Q: How can a small protein grip a sheet surface that mixes greasy side chains, charged groups and backbone atoms in need of hydrogen bonds? The site lies on the PH domain of human FYVE, RhoGEF and PH domain-containing protein 6.

The target sequence is VFLKEGILMKLSRKVMQPRMFFLFNDALLYTTPVQSGMYKLNNMLSLAGMKVRKPTQEAYQNELKIESVERSFILSASSATERDEWLEAISRAIE

The starting 74-residue minibinder is QDPLYVRLMNRIAELLTRFVAATGSARRAAGILIPFLPERPMTEAEVDRDVASIERQLAELAKQPPPPDPPPDD

Backbone model:
């Protein structure tokens, strides 16, 4: 079941890069914009075993950290409100 | 949210879940192209076309040998 979408900056290779995220009740997808109206799938992560939290130290603004079985990475939202909405949405889907 | 857009997203997730069940690897789906039309209501024809496109891309990937794993932080 589709729950939420939006662009977040994802720390990748020491550079923040924009990714479109799609949250489902059991999975989190992220994609790279490749042209207007088109997104290339980067990965699909299972929510099983995933944790999400605010990092203890932030190098950027409005951060959250995704820790999954496969990958862990830092995201940065455009506002604290957006960060908190994503944190809540992912946390609720995990529970 | 547009209900046809929600339907498209749910169909994409279903196709990807079936692909992972069949191939054992979500990573093999990396690189499929997902059309995204967030600014206007979709039509049923657009949903059907987009589902079929993703289904074809996944079917083609299932026939190919698995690609090398992408770098860990992509």
């Amino acid at each position: 079941v589709f729950l939420k979408e939006g662009i977040l900056m994802k720390l990748s290779r020491k550079v923040m890069q924009p990714r479109m995220f799609f949250l489902f009740n059991d999975a989190l997808l992220y994609t790279t914009p490749v042209q207007s109206g088109m997104y290339k799938l980067n990965n699909m992560l299972s929510l099983a075993g995933m944790k999400v939290r605010k990092p203890t130290q932030e190098a950027y603004q409005n951060e959250l950290k995704i820790e999954s079985v496969e990958r862990s990475f830092i995201l940065s939202a455009s506002s604290a409100t957006e960060r908190d909405e994503w944190l809540e949405a992912i946390s609720r889907a995990i529970e | 949210q547009d209900p046809l857009y929600v339907r498209l997203m749910n169909r994409i997730a279903e196709l990807l879940t079936r692909f992972v069940a069949a191939t054992g690897s979500a990573r093999r789906a990396a690189g499929i192209l997902i059309p995204f039309l967030p600014e206007r209501p979709m039509t049923e024809a657009e949903v059907d076309r987009d589902v079929a496109s993703i289904e074809r891309q996944l079917a083609e990937l299932a026939k190919q040998p698995p690609p090398p794993d992408p770098p860990p932080d992509d």

A: The binder lays a helix across an aromatic patch, pairs a strand with the target's sheet, and extends an acidic tail toward basic residues. Every structure and outcome here is a computed prediction, not a measurement.

Q: Binder loop residue F36 touches target M20, G37 and Y39. Does F36S leave binding intact?

A: Yes, and predicted binding improves, so this becomes the parent sequence. Serine gives up M20 but keeps Y39 and a backbone hydrogen bond with G37. Binder I34 now reaches target F22 and L41, and binder L37 bonds to target E5. Removing the ring may let the neighbouring residues settle.

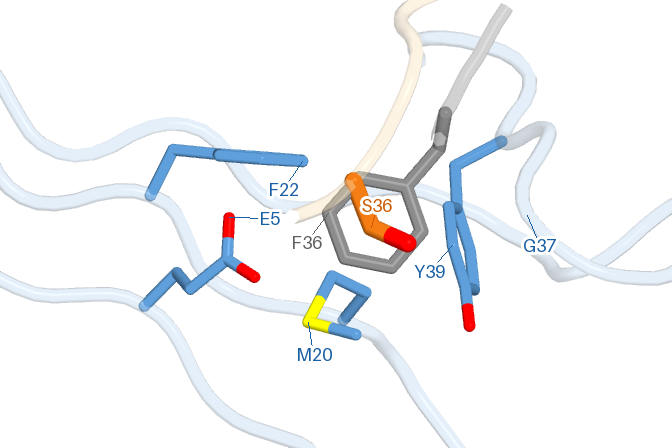
F36S near target M20, G37 and Y39, with the old side chain gray, the new one orange and target residues blue. In every panel, a dashed line is a polar contact in that particular model; the text follows the consensus of the predictions, so the two can differ.

Q: Helix residue A13 rests on target F24, and S36 contacts target G37 and Y39. Does A13L with S36Q favour binding or disfavour it?

A: Neither, the prediction suggests, so the parent sequence stays. Both new residues keep the old partners. Target L41 gains contact with binder L16 but loses binder I34, possibly an even trade.

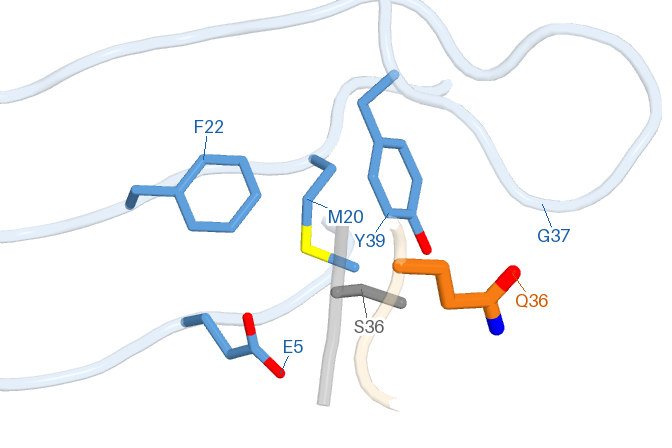
S36Q beside target G37 and Y39.

Q: Strand residue I32 packs against target L41 and pairs with its backbone. Would a candidate combining I32L with S36K, beside target G37 and Y39, lose grip?

A: No, its modelled grip tightens, and both changes carry forward. Leucine keeps the L41 interactions, while lysine adds packing against G37. A few contacts disappear elsewhere, so the gain has no clear explanation, and neither change can take sole credit.

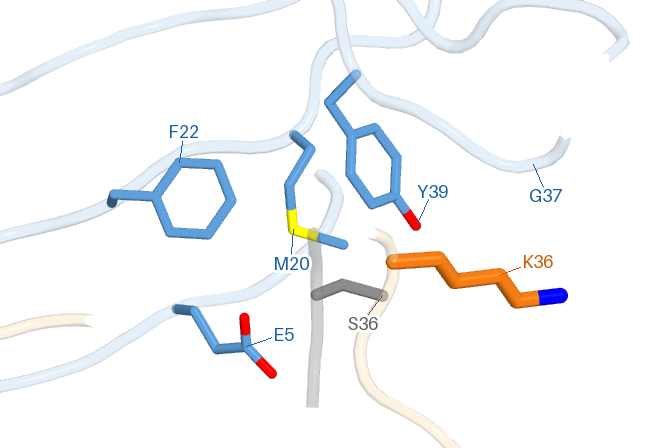
S36K beside target G37 and Y39.

Q: Up, down or flat: how does A13H, at the alanine touching target F24, affect binding?

A: Up, in the prediction, and H13 joins the parent sequence. Histidine still meets F24 and adds hydrogen bonds to target D26 and the backbone of target V1. Its polar ring probably suits this border between greasy and polar surface.

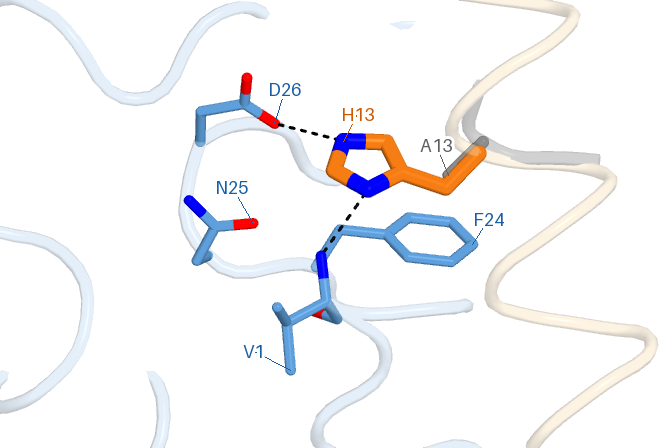
A13H among target V1, F24 and D26.

Q: K36 now lies against target G37 and Y39. Does K36E preserve binding?

A: Yes, predicted binding is essentially untouched, and lysine stays. Glutamate touches both residues and makes a backbone bond with G37. Since reversing the charge matters so little, this position probably does not depend on it.

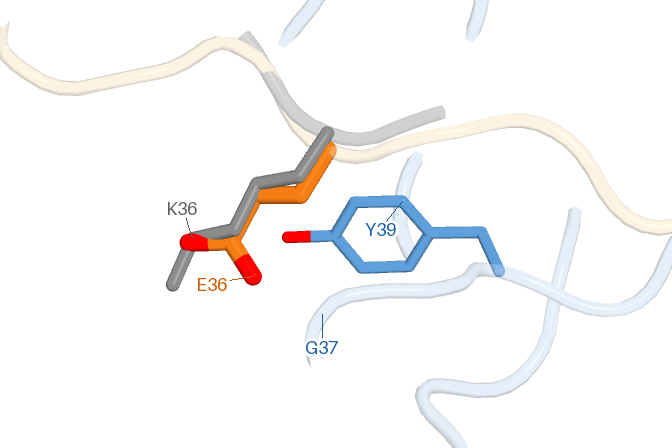
K36E beside target G37 and Y39.

Q: L32 sits against target L41, while P72 in the tail only grazes target R71. Does L32Y with P72Y help or hinder?

A: It greatly hinders predicted binding, and the pair is dropped. Y32 retains its L41 contacts, but Y72 finds no stable partner, and binder P70 and P71 lose their backbone bonds to R71. Replacing a rigid proline may unsettle the tail, though the bulkier strand residue could also be responsible.

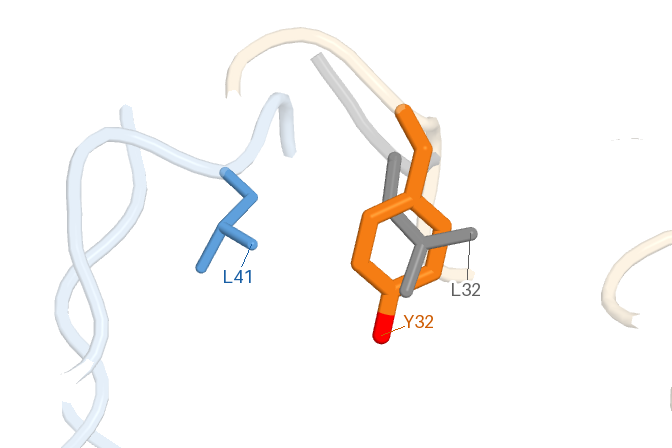
L32Y beside target L41.

Q: Helix residue M9 leans on target F2 and F22. Would M9E loosen the grip?

A: No, the expected grip stays about the same, and methionine remains. Glutamate touches both rings, perhaps using its methylene groups while its charge points toward water.

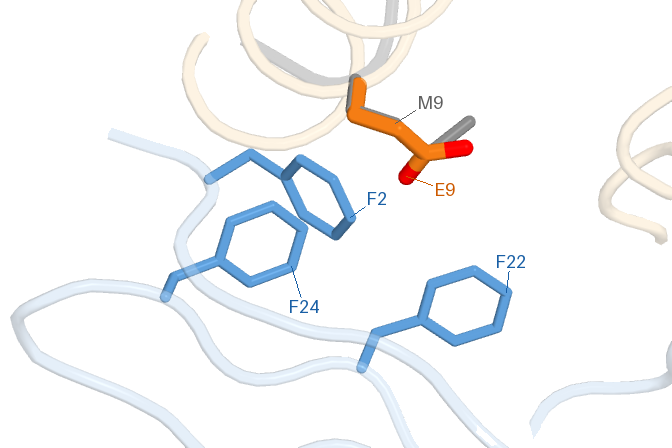
M9E near target F2, F22 and F24.

Q: G31 in the strand pairs with the backbone of target L41. Is binding up, down or flat with G31K?

A: Flat, as computed, so glycine stays. Lysine keeps that bond and adds contact with target K40. Backbone pairing apparently does not require glycine here, and two like charges may gain little by meeting.

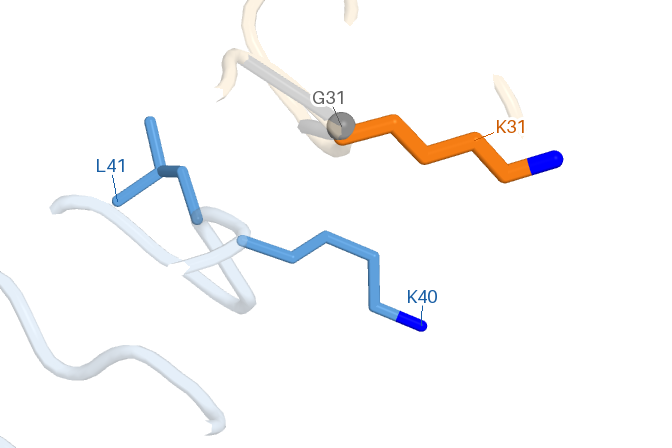
G31K beside target K40 and L41.

Q: The binder's terminal D74 skims target K10, S12, R13, Y30 and R71. Does D74H leave binding intact?

A: Yes, it is predicted to be much the same, and the parent sequence stands. Histidine lies against R13, with backbone bonds to K10, Y30 and R71. Binder R27 loses its bond to target N42, which may offset those additions.

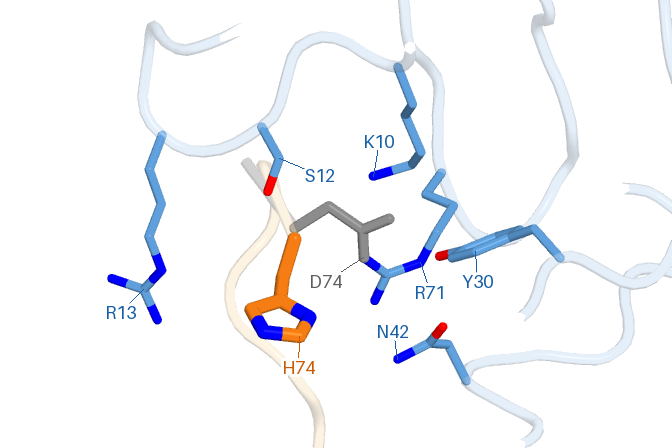
D74H among target K10, R13, Y30 and R71.

Q: Take M9F, at the contact with target F2 and F22, together with D74K, at that loosely held tip near target R13. Is binding favoured or disfavoured?

A: Disfavoured in the model, so neither is kept. F9 adds target F24, but K74 only brushes target S12 and R13, and binder D73 loses its backbone bond with R13. Charge repulsion at the tail or crowding at the helix could explain it, but this candidate cannot separate them.

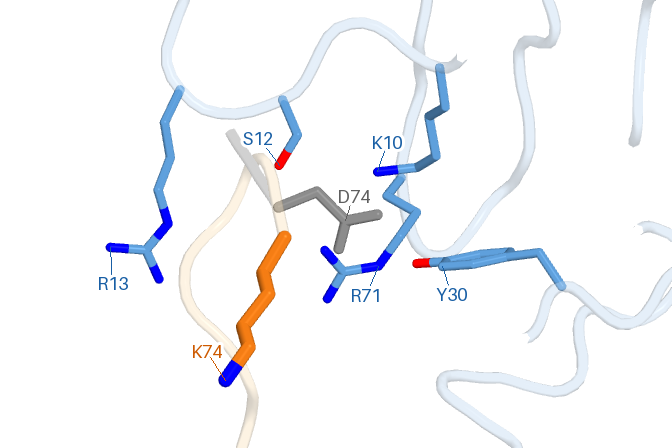
D74K near target K10, S12 and R13.

Q: Would M9L, replacing the methionine against target F2 and F22, cost any grip?

A: No, the predicted grip is similar, and M9 stays. Leucine also reaches target F24, and binder V6 meets F2, but binder Y5 lets go of target F2 and E5. The contacts seem merely redistributed.

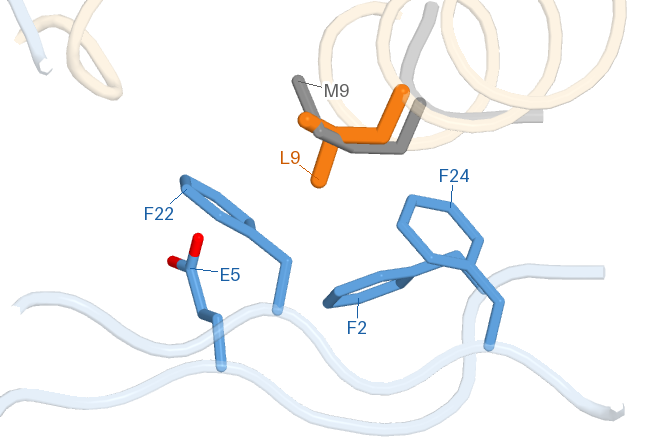
M9L among target F2, E5, F22 and F24.

Q: Up, down or flat for D74S, where aspartate lightly touches the patch around target K10 and Y30?

A: Flat, by prediction, so aspartate remains. Serine's backbone bonds to both residues, while nearby tail bonds come and go. The tail may have several comparable arrangements.

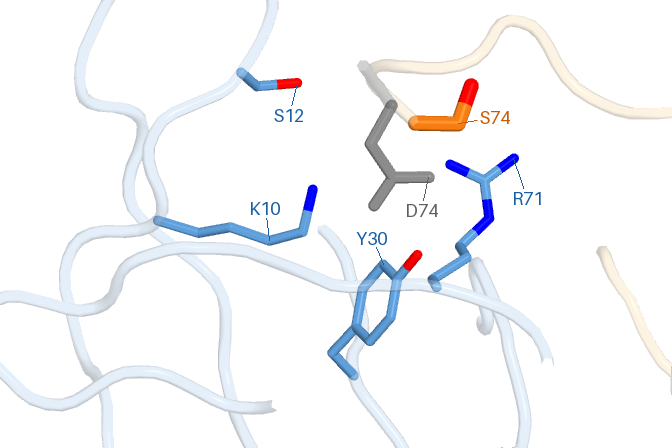
D74S near target K10, S12, Y30 and R71.

Q: Loop residue L37 rests against target E5. Does binding survive L37P?

A: Yes, modelled binding hardly moves, and leucine stays. Proline only grazes E5, suggesting that this contact contributes little.

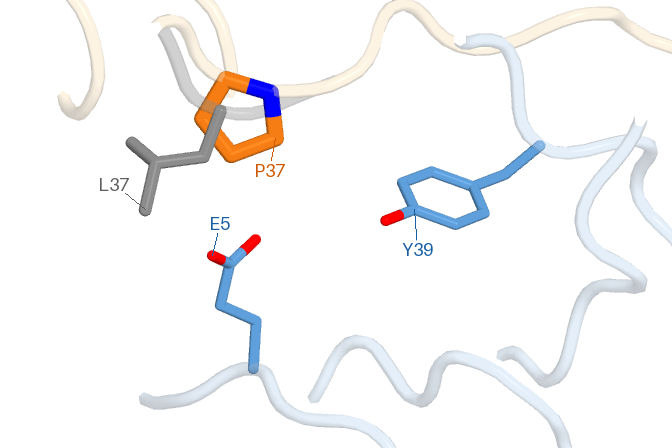
L37P near target E5 and Y39.

Q: H13 engages target V1, F24 and D26, while loop residue A26 just reaches target M44. Does H13L with A26K favour binding or disfavour it?

A: Neither, as modelled, and the parent sequence holds. Leucine keeps F24 but forfeits histidine's hydrogen bonds. Lysine bonds to target N43 and the M44 backbone and forms a salt bridge with target E70. These gains, with extra helix packing, may compensate.

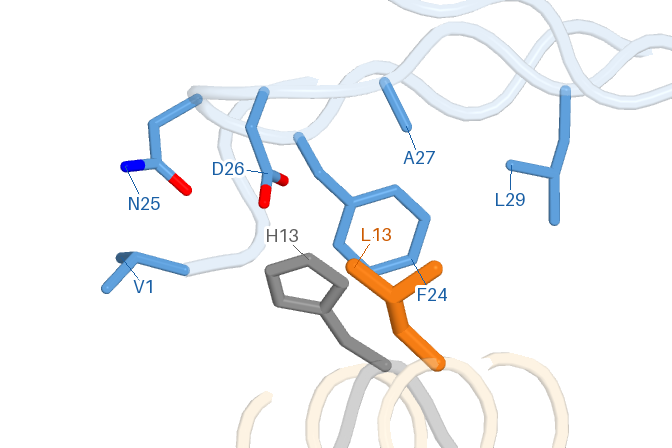
H13L among target V1, F24 and D26.

Q: Strand residue L33 lies along target K40. Would an L33Y candidate lose grip?

A: No, its computed grip is comparable, and leucine remains. Tyrosine spreads across target V34, M38 and K40. The contacts do not explain why that wider coverage brings no gain.

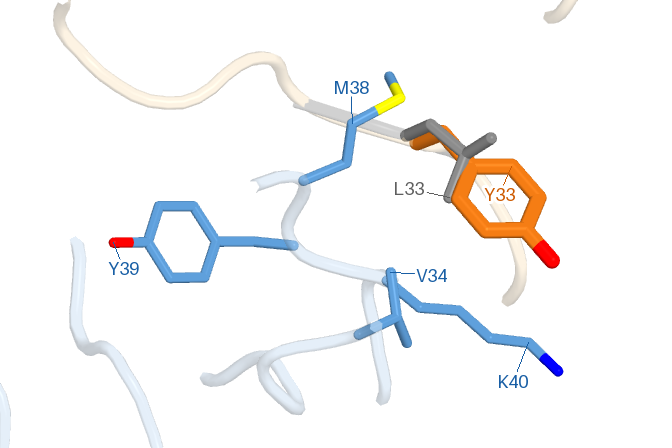
L33Y among target V34, M38 and K40.

Q: Helix residue N10 hydrogen-bonds to the backbone of target F2. Does N10D send binding up, send it down or leave it flat?

A: The prediction is flat, so asparagine stays. Aspartate keeps the bond, plausibly because either side chain can accept it. Binder P70 loses a bond to target R71 at no evident cost.

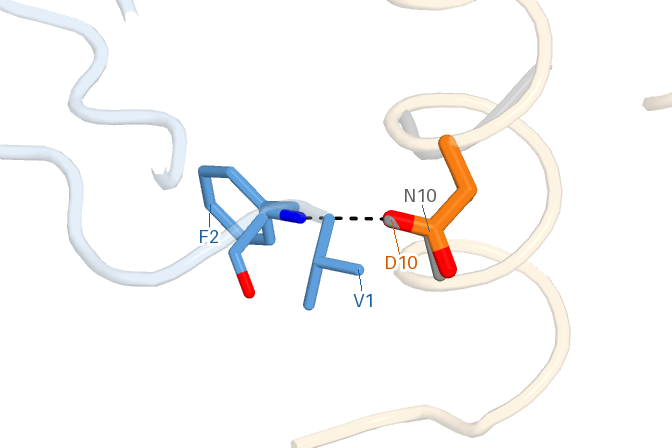
N10D beside target V1 and F2.

Q: Does L33K, replacing the leucine against target K40, leave binding intact?

A: Yes, expected binding is essentially unchanged, as is the parent sequence. Lysine touches target M38 instead, perhaps avoiding the like charge of K40.

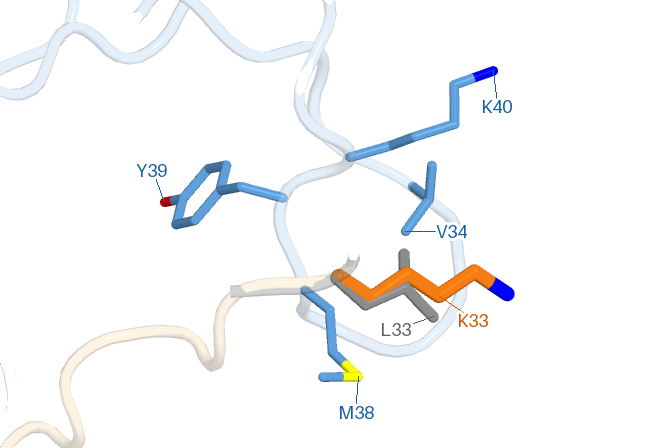
L33K among target V34, M38 and K40.

Q: Loop residue A29 makes faint contact with target L41 and M44. Does A29L help or hinder?

A: Neither, according to the prediction, and alanine stays. Leucine settles against both residues, so there seems to be room for a larger side chain but little reward.

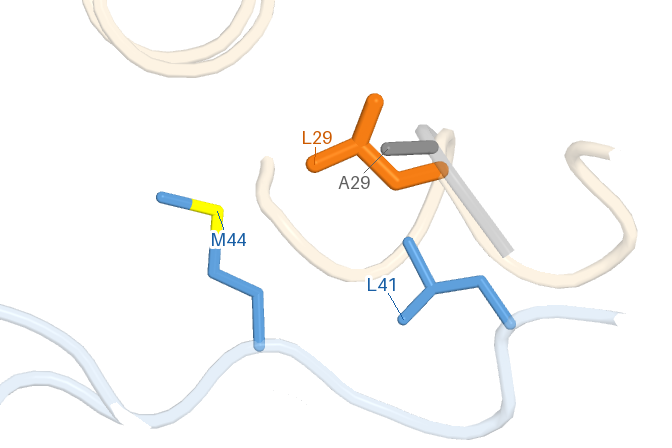
A29L beside target L41 and M44.

Q: Which candidate comes out best overall?

A: The one carrying A13H, I32L and F36K relative to the start. It is predicted to bind far better than the starting design, with a confidently modelled interface.

Its sequence is QDPLYVRLMNRIHELLTRFVAATGSARRAAGLLIPKLPERPMTEAEVDRDVASIERQLAELAKQPPPPDPPPDD

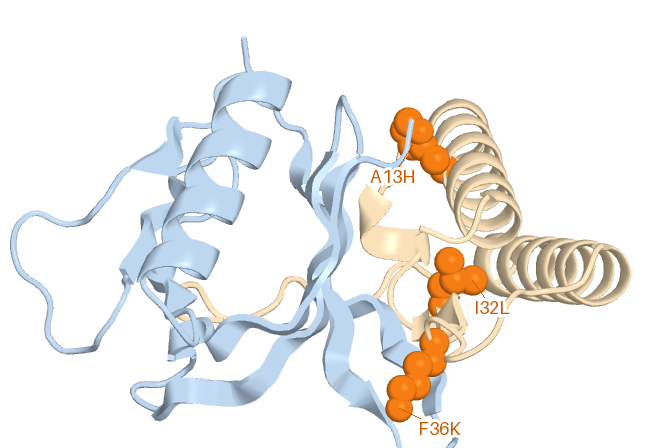
The final complex, with the target pale blue, the binder pale orange and side chains that differ from the start as orange spheres.

Q: What does this target want from a binder?

A: The predictions favour a strand at binder positions 31 to 34 whose backbone pairs with target Y39 and L41, beside a helix covering target F2, F22 and F24. At binder position 13 they favour histidine, which combines packing with hydrogen bonds. At 36, serine fares better than phenylalanine, and longer polar side chains of either charge fit. Leucine at 32 is favoured in company with lysine at 36.

Binder positions 9, 31, 33 and 74 tolerate varied single changes, and extra contacts alone do not ensure better predicted binding. The best candidate keeps its proline-rich tail against target R13 and R71. The combinations to avoid are M9F with D74K and especially L32Y with P72Y, both of which cost that tail backbone hydrogen bonds.